Researcher: What is the target, and where on it does the binder sit?

Modeller: It is sirohydrochlorin cobaltochelatase from an archaeon, an enzyme that inserts cobalt into a ring-shaped precursor of vitamin B12. The site combines helix residues A76, H77, V79, H80, D81, K84 and E85 with loop residues H11, T14, M43, N44, V45, K47 and G75. It therefore offers small greasy patches, polar groups and both charges. Everything here, structures and outcomes alike, comes from a prediction model; no experiment has tested it.

Researcher: Here are the two chains. The binder is a 75-residue minibinder, and it is the first baseline.

Target sequence: MEDVVALLIYHGSTLDFQKENARKMTEALKKRNMFADVYYSFMNVNKPSIREALREIARKGHRKVVAIPVFLSEGAHTVHDIPKELGVQGREKEEIVDVDGIKLKVIYASTIGFDERIADILIERGREAVNKAENAKNRKEE

Starting binder sequence: MTLLQRLEQIEAALNEISEAYAAVLLRLQRELKASGGKNAPELKRKIKAVKRAMDKVRDASKANGDAMAAVLDAQ

The two are predicted to dock like this:
Amino acid sequence: MEDVVALLIYHGSTLDFQKENARKMTEALKKRNMFADVYYSFMNVNKPSIREALREIARKGHRKVVAIPVFLSEGAHTVHDIPKELGVQGREKEEIVDVDGIKLKVIYASTIGFDERIADILIERGREAVNKAENAKNRKEE
Amino acid sequence: MTLLQRLEQIEAALNEISEAYAAVLLRLQRELKASGGKNAPELKRKIKAVKRAMDKVRDASKANGDAMAAVLDAQ
């Protein structure tokens, strides 16, 4: 996807956790060299907004974007709000979006949804928590 | 309660309203698909009205987000 930029879309939060995740995920995707470049954005609170990120992508000379919602499942935001703010009507198809007079080709991707790799991550997180709880119990008994 | 805590409470309420509208929207969209064209103009009109309502909830959420950001900057 040498001519396609990835745009990661997060909900946004008053806490710093989503900003840090967005930075780390963006760098991880850049290292894989699957996209021409990788940007992040937020629906609310944090910057840049979705529209601000699209403007920056256009200003940098990019013309094709895949917008990827960093959400585990579909909801009001991914079904309605994000596509509206992107200017797209559907998913997994190329749509022309005007960004300050510049026409971008935008493809809106699916959410994470079900994935065996996510199941593996959940197992790992569960095992880590159980192990830490057992270690804390042993220290308390000491 | 702090100003930020109150604004976060408002954001949570707006999210609940948004999810309720999404449930209505998805039901209407399923009905349109299942209808095979019957009542399509009426169903499309209802869908459009619900989407307009969701747009207003989103506008409120964006405004509330701006207020939260402003309170954070002042701290």
């Amino acid at each position: 996807m040498e001519d396609v930029v990835a745009l990661l879309i997060y909900h946004g939060s008053t806490l710093d956790f989503q900003k840090e995740n967005a930075r780390k995920m963006t760098e991880a995707l850049k290292k894989r060299n699957m996209f021409a470049d990788v940007y992040y954005s937020f629906m609310n609170v944090n910057k840049p907004s979705i529209r601000e990120a699209l403007r920056e992508i256009a200003r940098k000379g990019h013309r094709k974007v895949v917008a990827i919602p960093v959400f585990l499942s579909e909801g009001a935001h991914t079904v309605h709000d994000i596509p509206k703010e992107l200017g797209v009507q559907g998913r997994e198809k190329e749509e022309i979006v005007d960004v300050d007079g510049i026409k971008l080709k935008v493809i809106y991707a699916s959410t994470i949804g079900f994935d065996e790799r996510i199941a593996d991550i959940l197992i790992e997180r569960g095992r880590e928590a159980v192990n830490k709880a057992e270690n804390a119990k042993n220290r308390k008994e000491e | 309660m702090t100003l930020l805590q109150r604004l976060e409470q408002i954001e949570a309420a707006l999210n609940e309203i948004s999810e309720a509208y999404a449930a209505v929207l998805l039901r209407l969209q399923r009905e349109l698909k299942a209808s095979g064209g019957k009542n399509a103009p009426e169903l499309k009109r209802k869908i459009k009205a619900v989407k307009r309502a969701m747009d207003k909830v989103r506008d409120a959420s964006k405004a509330n987000g701006d207020a939260m950001a402003a309170v954070l900057d002042a701290q």

The first edit is R58→W, on the binder's helix 2. Is it predicted to be a worse binder than the baseline?

Modeller: No, it is predicted to bind better, and W58 joins the baseline. The starting design has no reliably placed pose, so R58's old contacts can't be read. W58 lies against the target's M43, N44, D81, K84 and E85, and hydrogen-bonds to E85. Probably its broad aromatic face suits this mixed surface where loop meets helix.

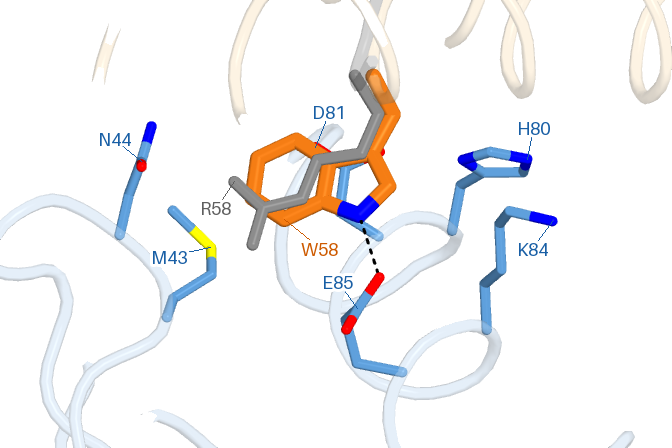
Close-up of R58→W with the old side chain in gray, the new one in orange and target residues M43, N44, H80, D81, K84 and E85 in blue. Only one of the repeated predictions is pictured each time, with dashes for its possible hydrogen bonds; the text counts only contacts that most of the models share.

Researcher: Next is A22→V + S61→L + G65→W, with 22 on helix 1 and the others on helix 2. What is the expected affinity change?

Modeller: A decrease, so the baseline stands. V22 keeps A22's contact with the target's A76 and adds V79, and W65 turns G65's faint touch on N44 and V45 into real packing. But S61's backbone hydrogen bond to N44 disappears, leaving L61 only grazing H77. E8 also loses its hydrogen bond to T14, M68 its packing there, and W58 its packing on N44. The added bulk may disturb neighbouring contacts, though the three edits can't be separated.

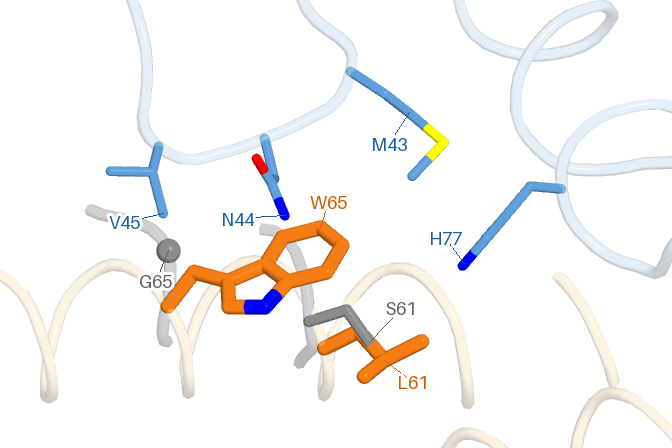
Close-up of G65→W and S61→L, with target residues M43, N44, V45 and H77.

Researcher: Staying on helix 1, S18→A + A22→F. What is the predicted verdict?

Modeller: Beneficial, by prediction, and both edits enter the baseline. Residue 18 grazes the target's A76 before and after. At 22, alanine reaches only A76, while phenylalanine covers G75, A76 and V79. The larger greasy side chain plausibly accounts for the gain, but no design tests either edit alone.

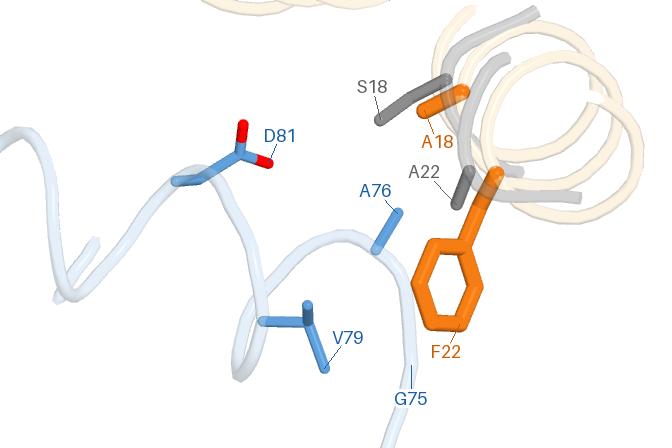
Close-up of A22→F and S18→A, with target residues G75, A76, V79 and D81.

Researcher: Then E11→D + P41→G, on helix 1 and helix 2. Is this a poorer predicted binder than the baseline?

Modeller: No, an equivalent one by prediction, and the baseline is kept. E11 lightly touches the target's H11 and N44; the shorter D11 keeps only the touch on N44. Residue 41 has no lasting contact with the target either way. The negative charge at 11 is preserved, and little contact was at stake.

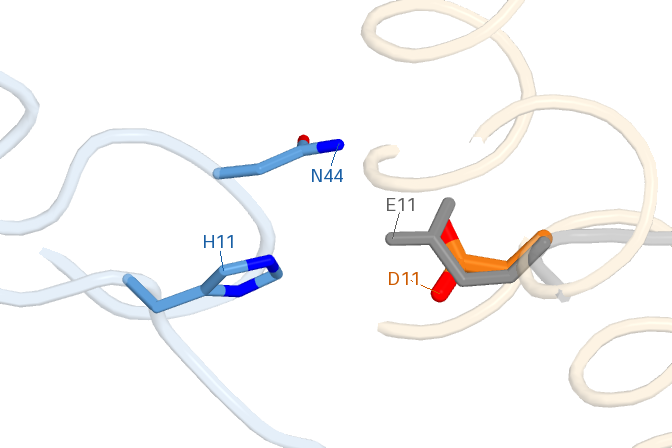
Close-up of E11→D, with target residues H11 and N44.

Researcher: A60→M, on helix 2. Is the binder predicted to be worse after it than the baseline is?

Modeller: No, it is predicted to bind better, and M60 joins the baseline. Yet neither A60 nor M60 holds any steady contact with the target, so the contacts don't explain the gain.

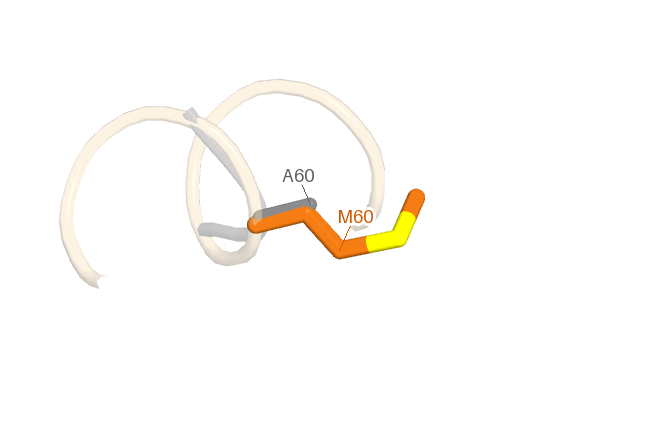
Close-up of A60→M, where no target residue is close enough to be drawn.

Researcher: W58→N + G65→Q, both on helix 2. What affinity change is expected?

Modeller: A large decrease, so the baseline stays. W58's packing and its hydrogen bond to the target's E85 are no longer reliably seen, nor is residue 65's light touch on N44 and V45, because the pose itself is uncertain. Small, polar asparagine probably can't replace tryptophan's broad surface, but G65→Q may contribute to the loss.

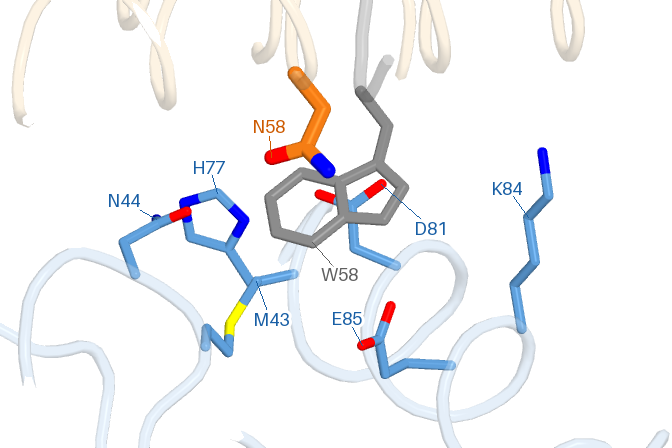
Close-up of W58→N, with target residues M43, N44, H77, D81, K84 and E85.

Researcher: P41→G by itself, now with M60 in the baseline. Predicted verdict?

Modeller: Neutral, by prediction, and the baseline is unchanged. Neither proline nor glycine at 41 meets the target steadily, so there is no interface contact to gain or lose.

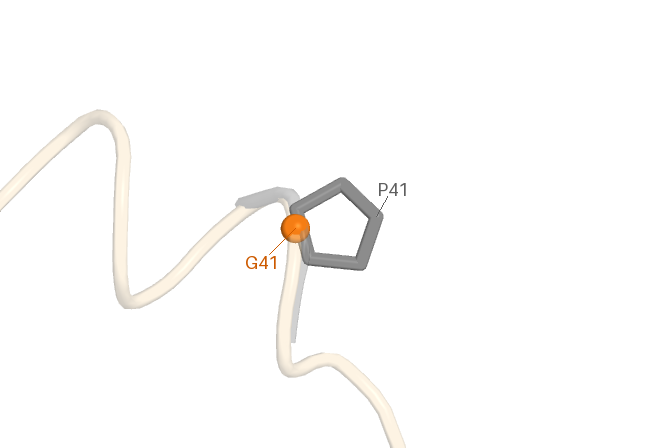
Close-up of P41→G, where no target residue is close enough to be drawn.

Researcher: E19→I + F22→W + G65→N, the first two on helix 1 and the third on helix 2. Is this predicted to be a poorer binder than the baseline?

Modeller: Yes, a far poorer binder by prediction, and the baseline is kept. In it, E19 packs on the target's A76 and hydrogen-bonds to that residue's backbone, while F22 covers G75, A76 and V79. With the edits, the model settles on no dependable pose. Isoleucine can't make E19's side-chain hydrogen bond, which may matter, but the three edits share the blame.

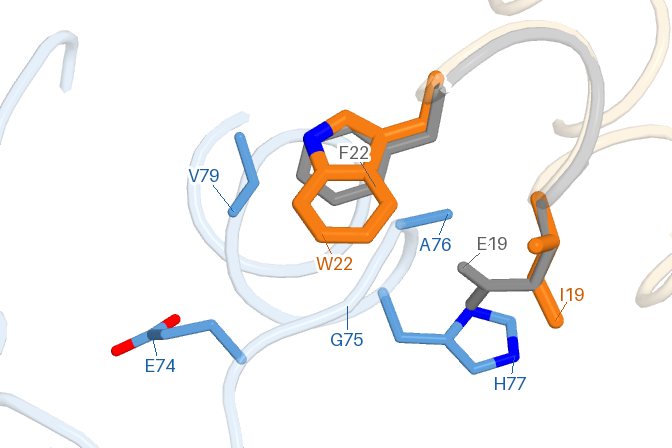
Close-up of F22→W and E19→I, with target residues E74, G75, A76, H77 and V79.

Researcher: A67→K, on helix 2. Is the binder predicted to be worse with it than the baseline is?

Modeller: No, it is predicted to bind about the same, so the baseline remains. Neither side chain holds a steady contact with the target. The added positive charge finds no partner there.

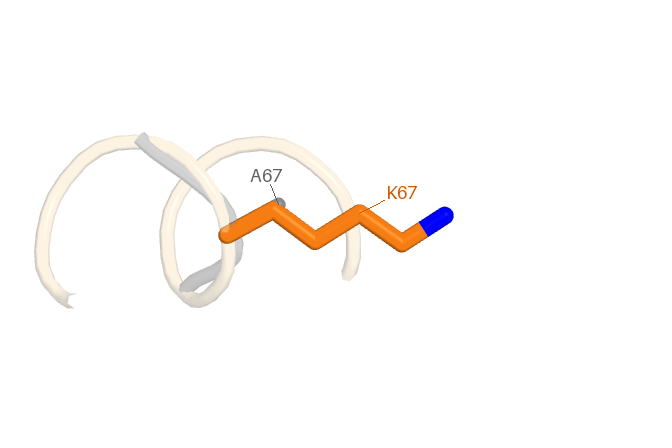
Close-up of A67→K, where no target residue is close enough to be drawn.

Researcher: A13→S, on helix 1. What change in affinity is expected?

Modeller: None to speak of, and the baseline stays. Residue 13 has no steady target contact as alanine or as serine, and the change in size is small.

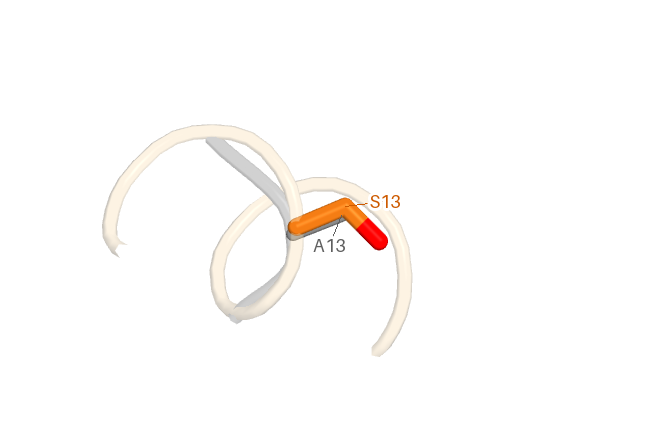
Close-up of A13→S, where no target residue is close enough to be drawn.

Researcher: E19→K + F22→T on helix 1, with M54→F on helix 2. Predicted verdict?

Modeller: Strongly detrimental, by prediction; the baseline is kept. K19 only brushes the target's A76, without E19's hydrogen bond to its backbone. T22 still meets A76 and V79 but loses G75. F54 packs on A76 and H80 just as M54 does, and E8 no longer packs on T14. Reversed charge at 19 and a smaller side chain at 22 are plausible causes, but they can't be told apart here.

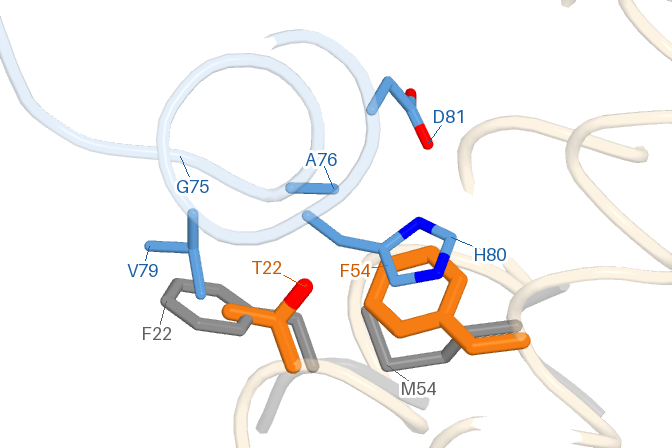
Close-up of F22→T and M54→F, with target residues G75, A76, V79, H80 and D81.

Researcher: W58→Q alone. Is this a poorer predicted binder than the baseline?

Modeller: Yes, far poorer by prediction, and W58 stays. Q58 packs only on the target's D81, losing M43, N44, K84 and E85 along with the hydrogen bond to E85. Elsewhere E11 gains a hydrogen bond to N44 and K62 one to M43's backbone, though K62 stops packing on E85. The new polar contacts apparently don't make up for the lost aromatic surface, and here the edit stands alone.

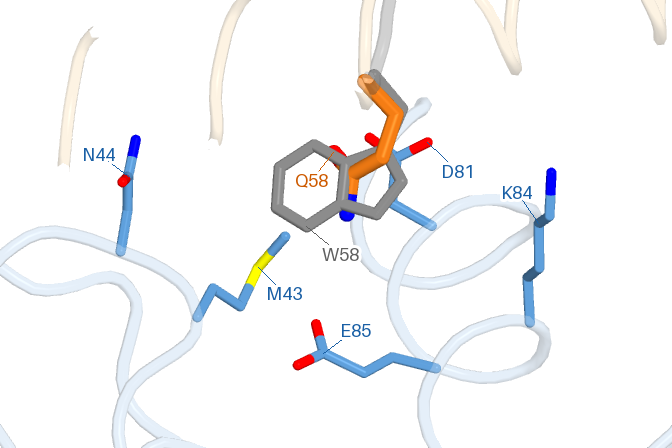
Close-up of W58→Q, with target residues M43, N44, D81, K84 and E85.

Researcher: D66→W + M68→S, on helix 2. Is the binder predicted to be worse with them than the baseline is?

Modeller: Yes, it is predicted to bind far worse, so the baseline stands. D66's faint touch on the target's K47 goes, and W66 finds nothing steady instead. M68 packs on T14, whereas S68 scarcely reaches it, and E8 loses its packing there too. The shorter, more polar serine likely costs greasy contact, but the edits aren't separated.

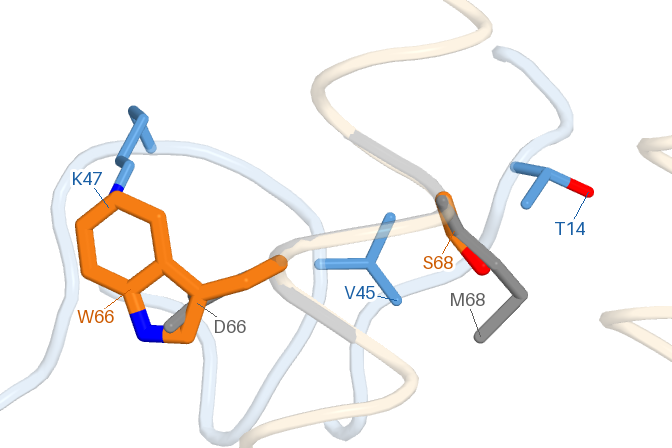
Close-up of M68→S and D66→W, with target residues T14, V45 and K47.

Researcher: E11→D + P41→G + A67→K together. What affinity change is expected?

Modeller: An increase, and all three edits join the baseline. D11 keeps a light touch on the target's N44 and loses the one on H11; residues 41 and 67 still have no steady contact. P41→G and A67→K are each neutral alone, so the gain belongs to the combination, and the contacts don't explain it.

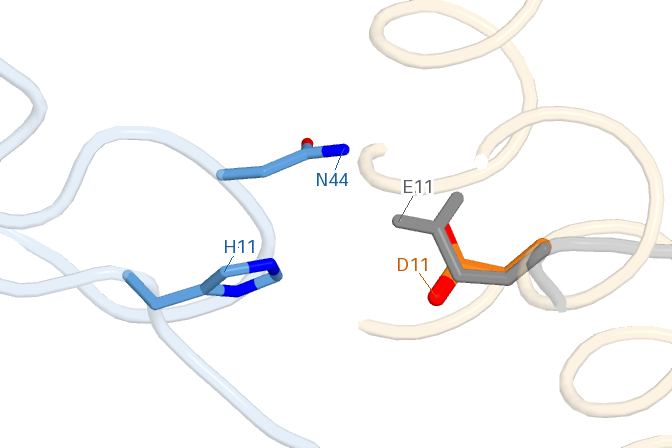
Close-up of E11→D, with target residues H11 and N44.

Researcher: A13→S again, on this new baseline. Predicted verdict?

Modeller: Neutral, by prediction, so A13 stays. As before, neither side chain holds a steady target contact, and the changed background makes no difference.

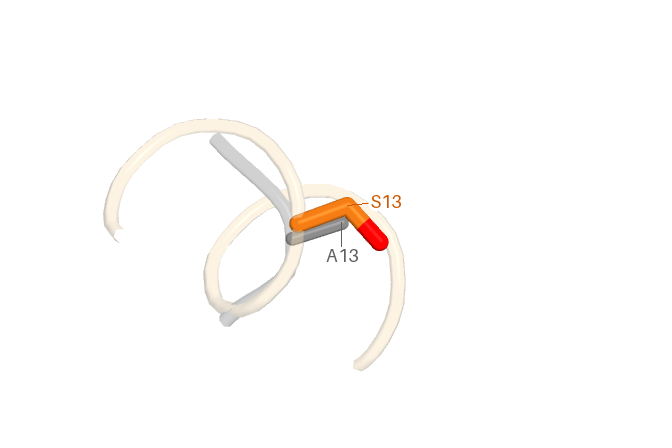
Close-up of A13→S in the newer baseline, where no target residue is close enough to be drawn.

Researcher: E19→I alone. Is it a poorer predicted binder than the baseline?

Modeller: Yes, far poorer by prediction, and E19 is kept. I19 loses both the packing on the target's A76 and the hydrogen bond to its backbone. D66 gains a salt bridge with K47, which evidently doesn't compensate. A greasy side chain can't replace glutamate's polar contact, the likeliest reason for the drop.

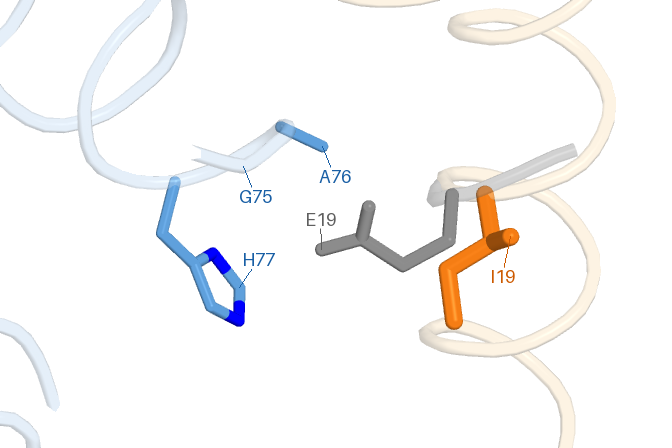
Close-up of E19→I, with target residues G75, A76 and H77.

Researcher: Which design is best overall?

Modeller: The baseline from E11→D + P41→G + A67→K, which also carries W58, A18, F22 and M60. It is predicted to bind far better than the starting design, with a confident interface.

Final binder sequence: MTLLQRLEQIDAALNEIAEAYFAVLLRLQRELKASGGKNAGELKRKIKAVKRAMDKVWDMSKANGDKMAAVLDAQ

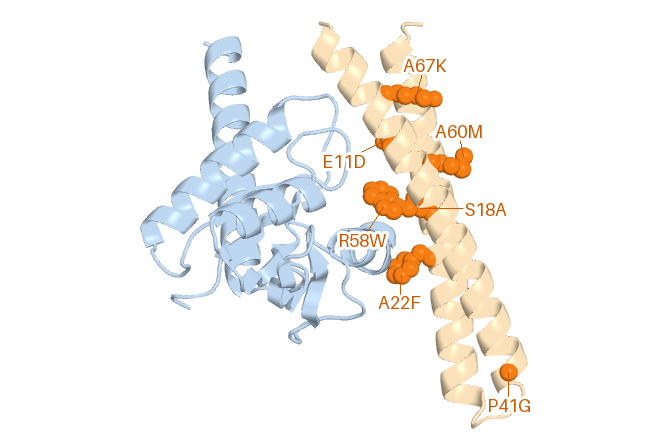
The whole final complex, with the target in pale blue, the binder in pale orange and the side chains that differ from the start as orange spheres.

Researcher: So what does this target want from a binder?

Modeller: The predictions favor a large aromatic at 58, against the target's M43, N44, D81 and E85; glutamine alone there is far worse. They favor glutamate at 19, bonded to A76's backbone; isoleucine alone is far worse. Phenylalanine at 22 suits the greasy patch of G75, A76 and V79, though its rivals were only tried alongside other edits.

Around these, M54 packs on A76 and H80, while E8, M68 and L72 gather at T14. N15 hydrogen-bonds to H77, and S61's backbone to N44. Charges are matched: D55 and D59 pair with K84, K62 with E85. Keeping these contacts is sensible, though most were never tested alone.

Avoid trading W58 or E19 for a side chain that can't make their contacts, and be wary of bulk at 61 and 65 or of a short polar residue at 68, where the evidence comes only from combined edits. Positions 13, 41 and 67, away from the target, tolerate the single edits tried. M60 helps for reasons the contacts don't show.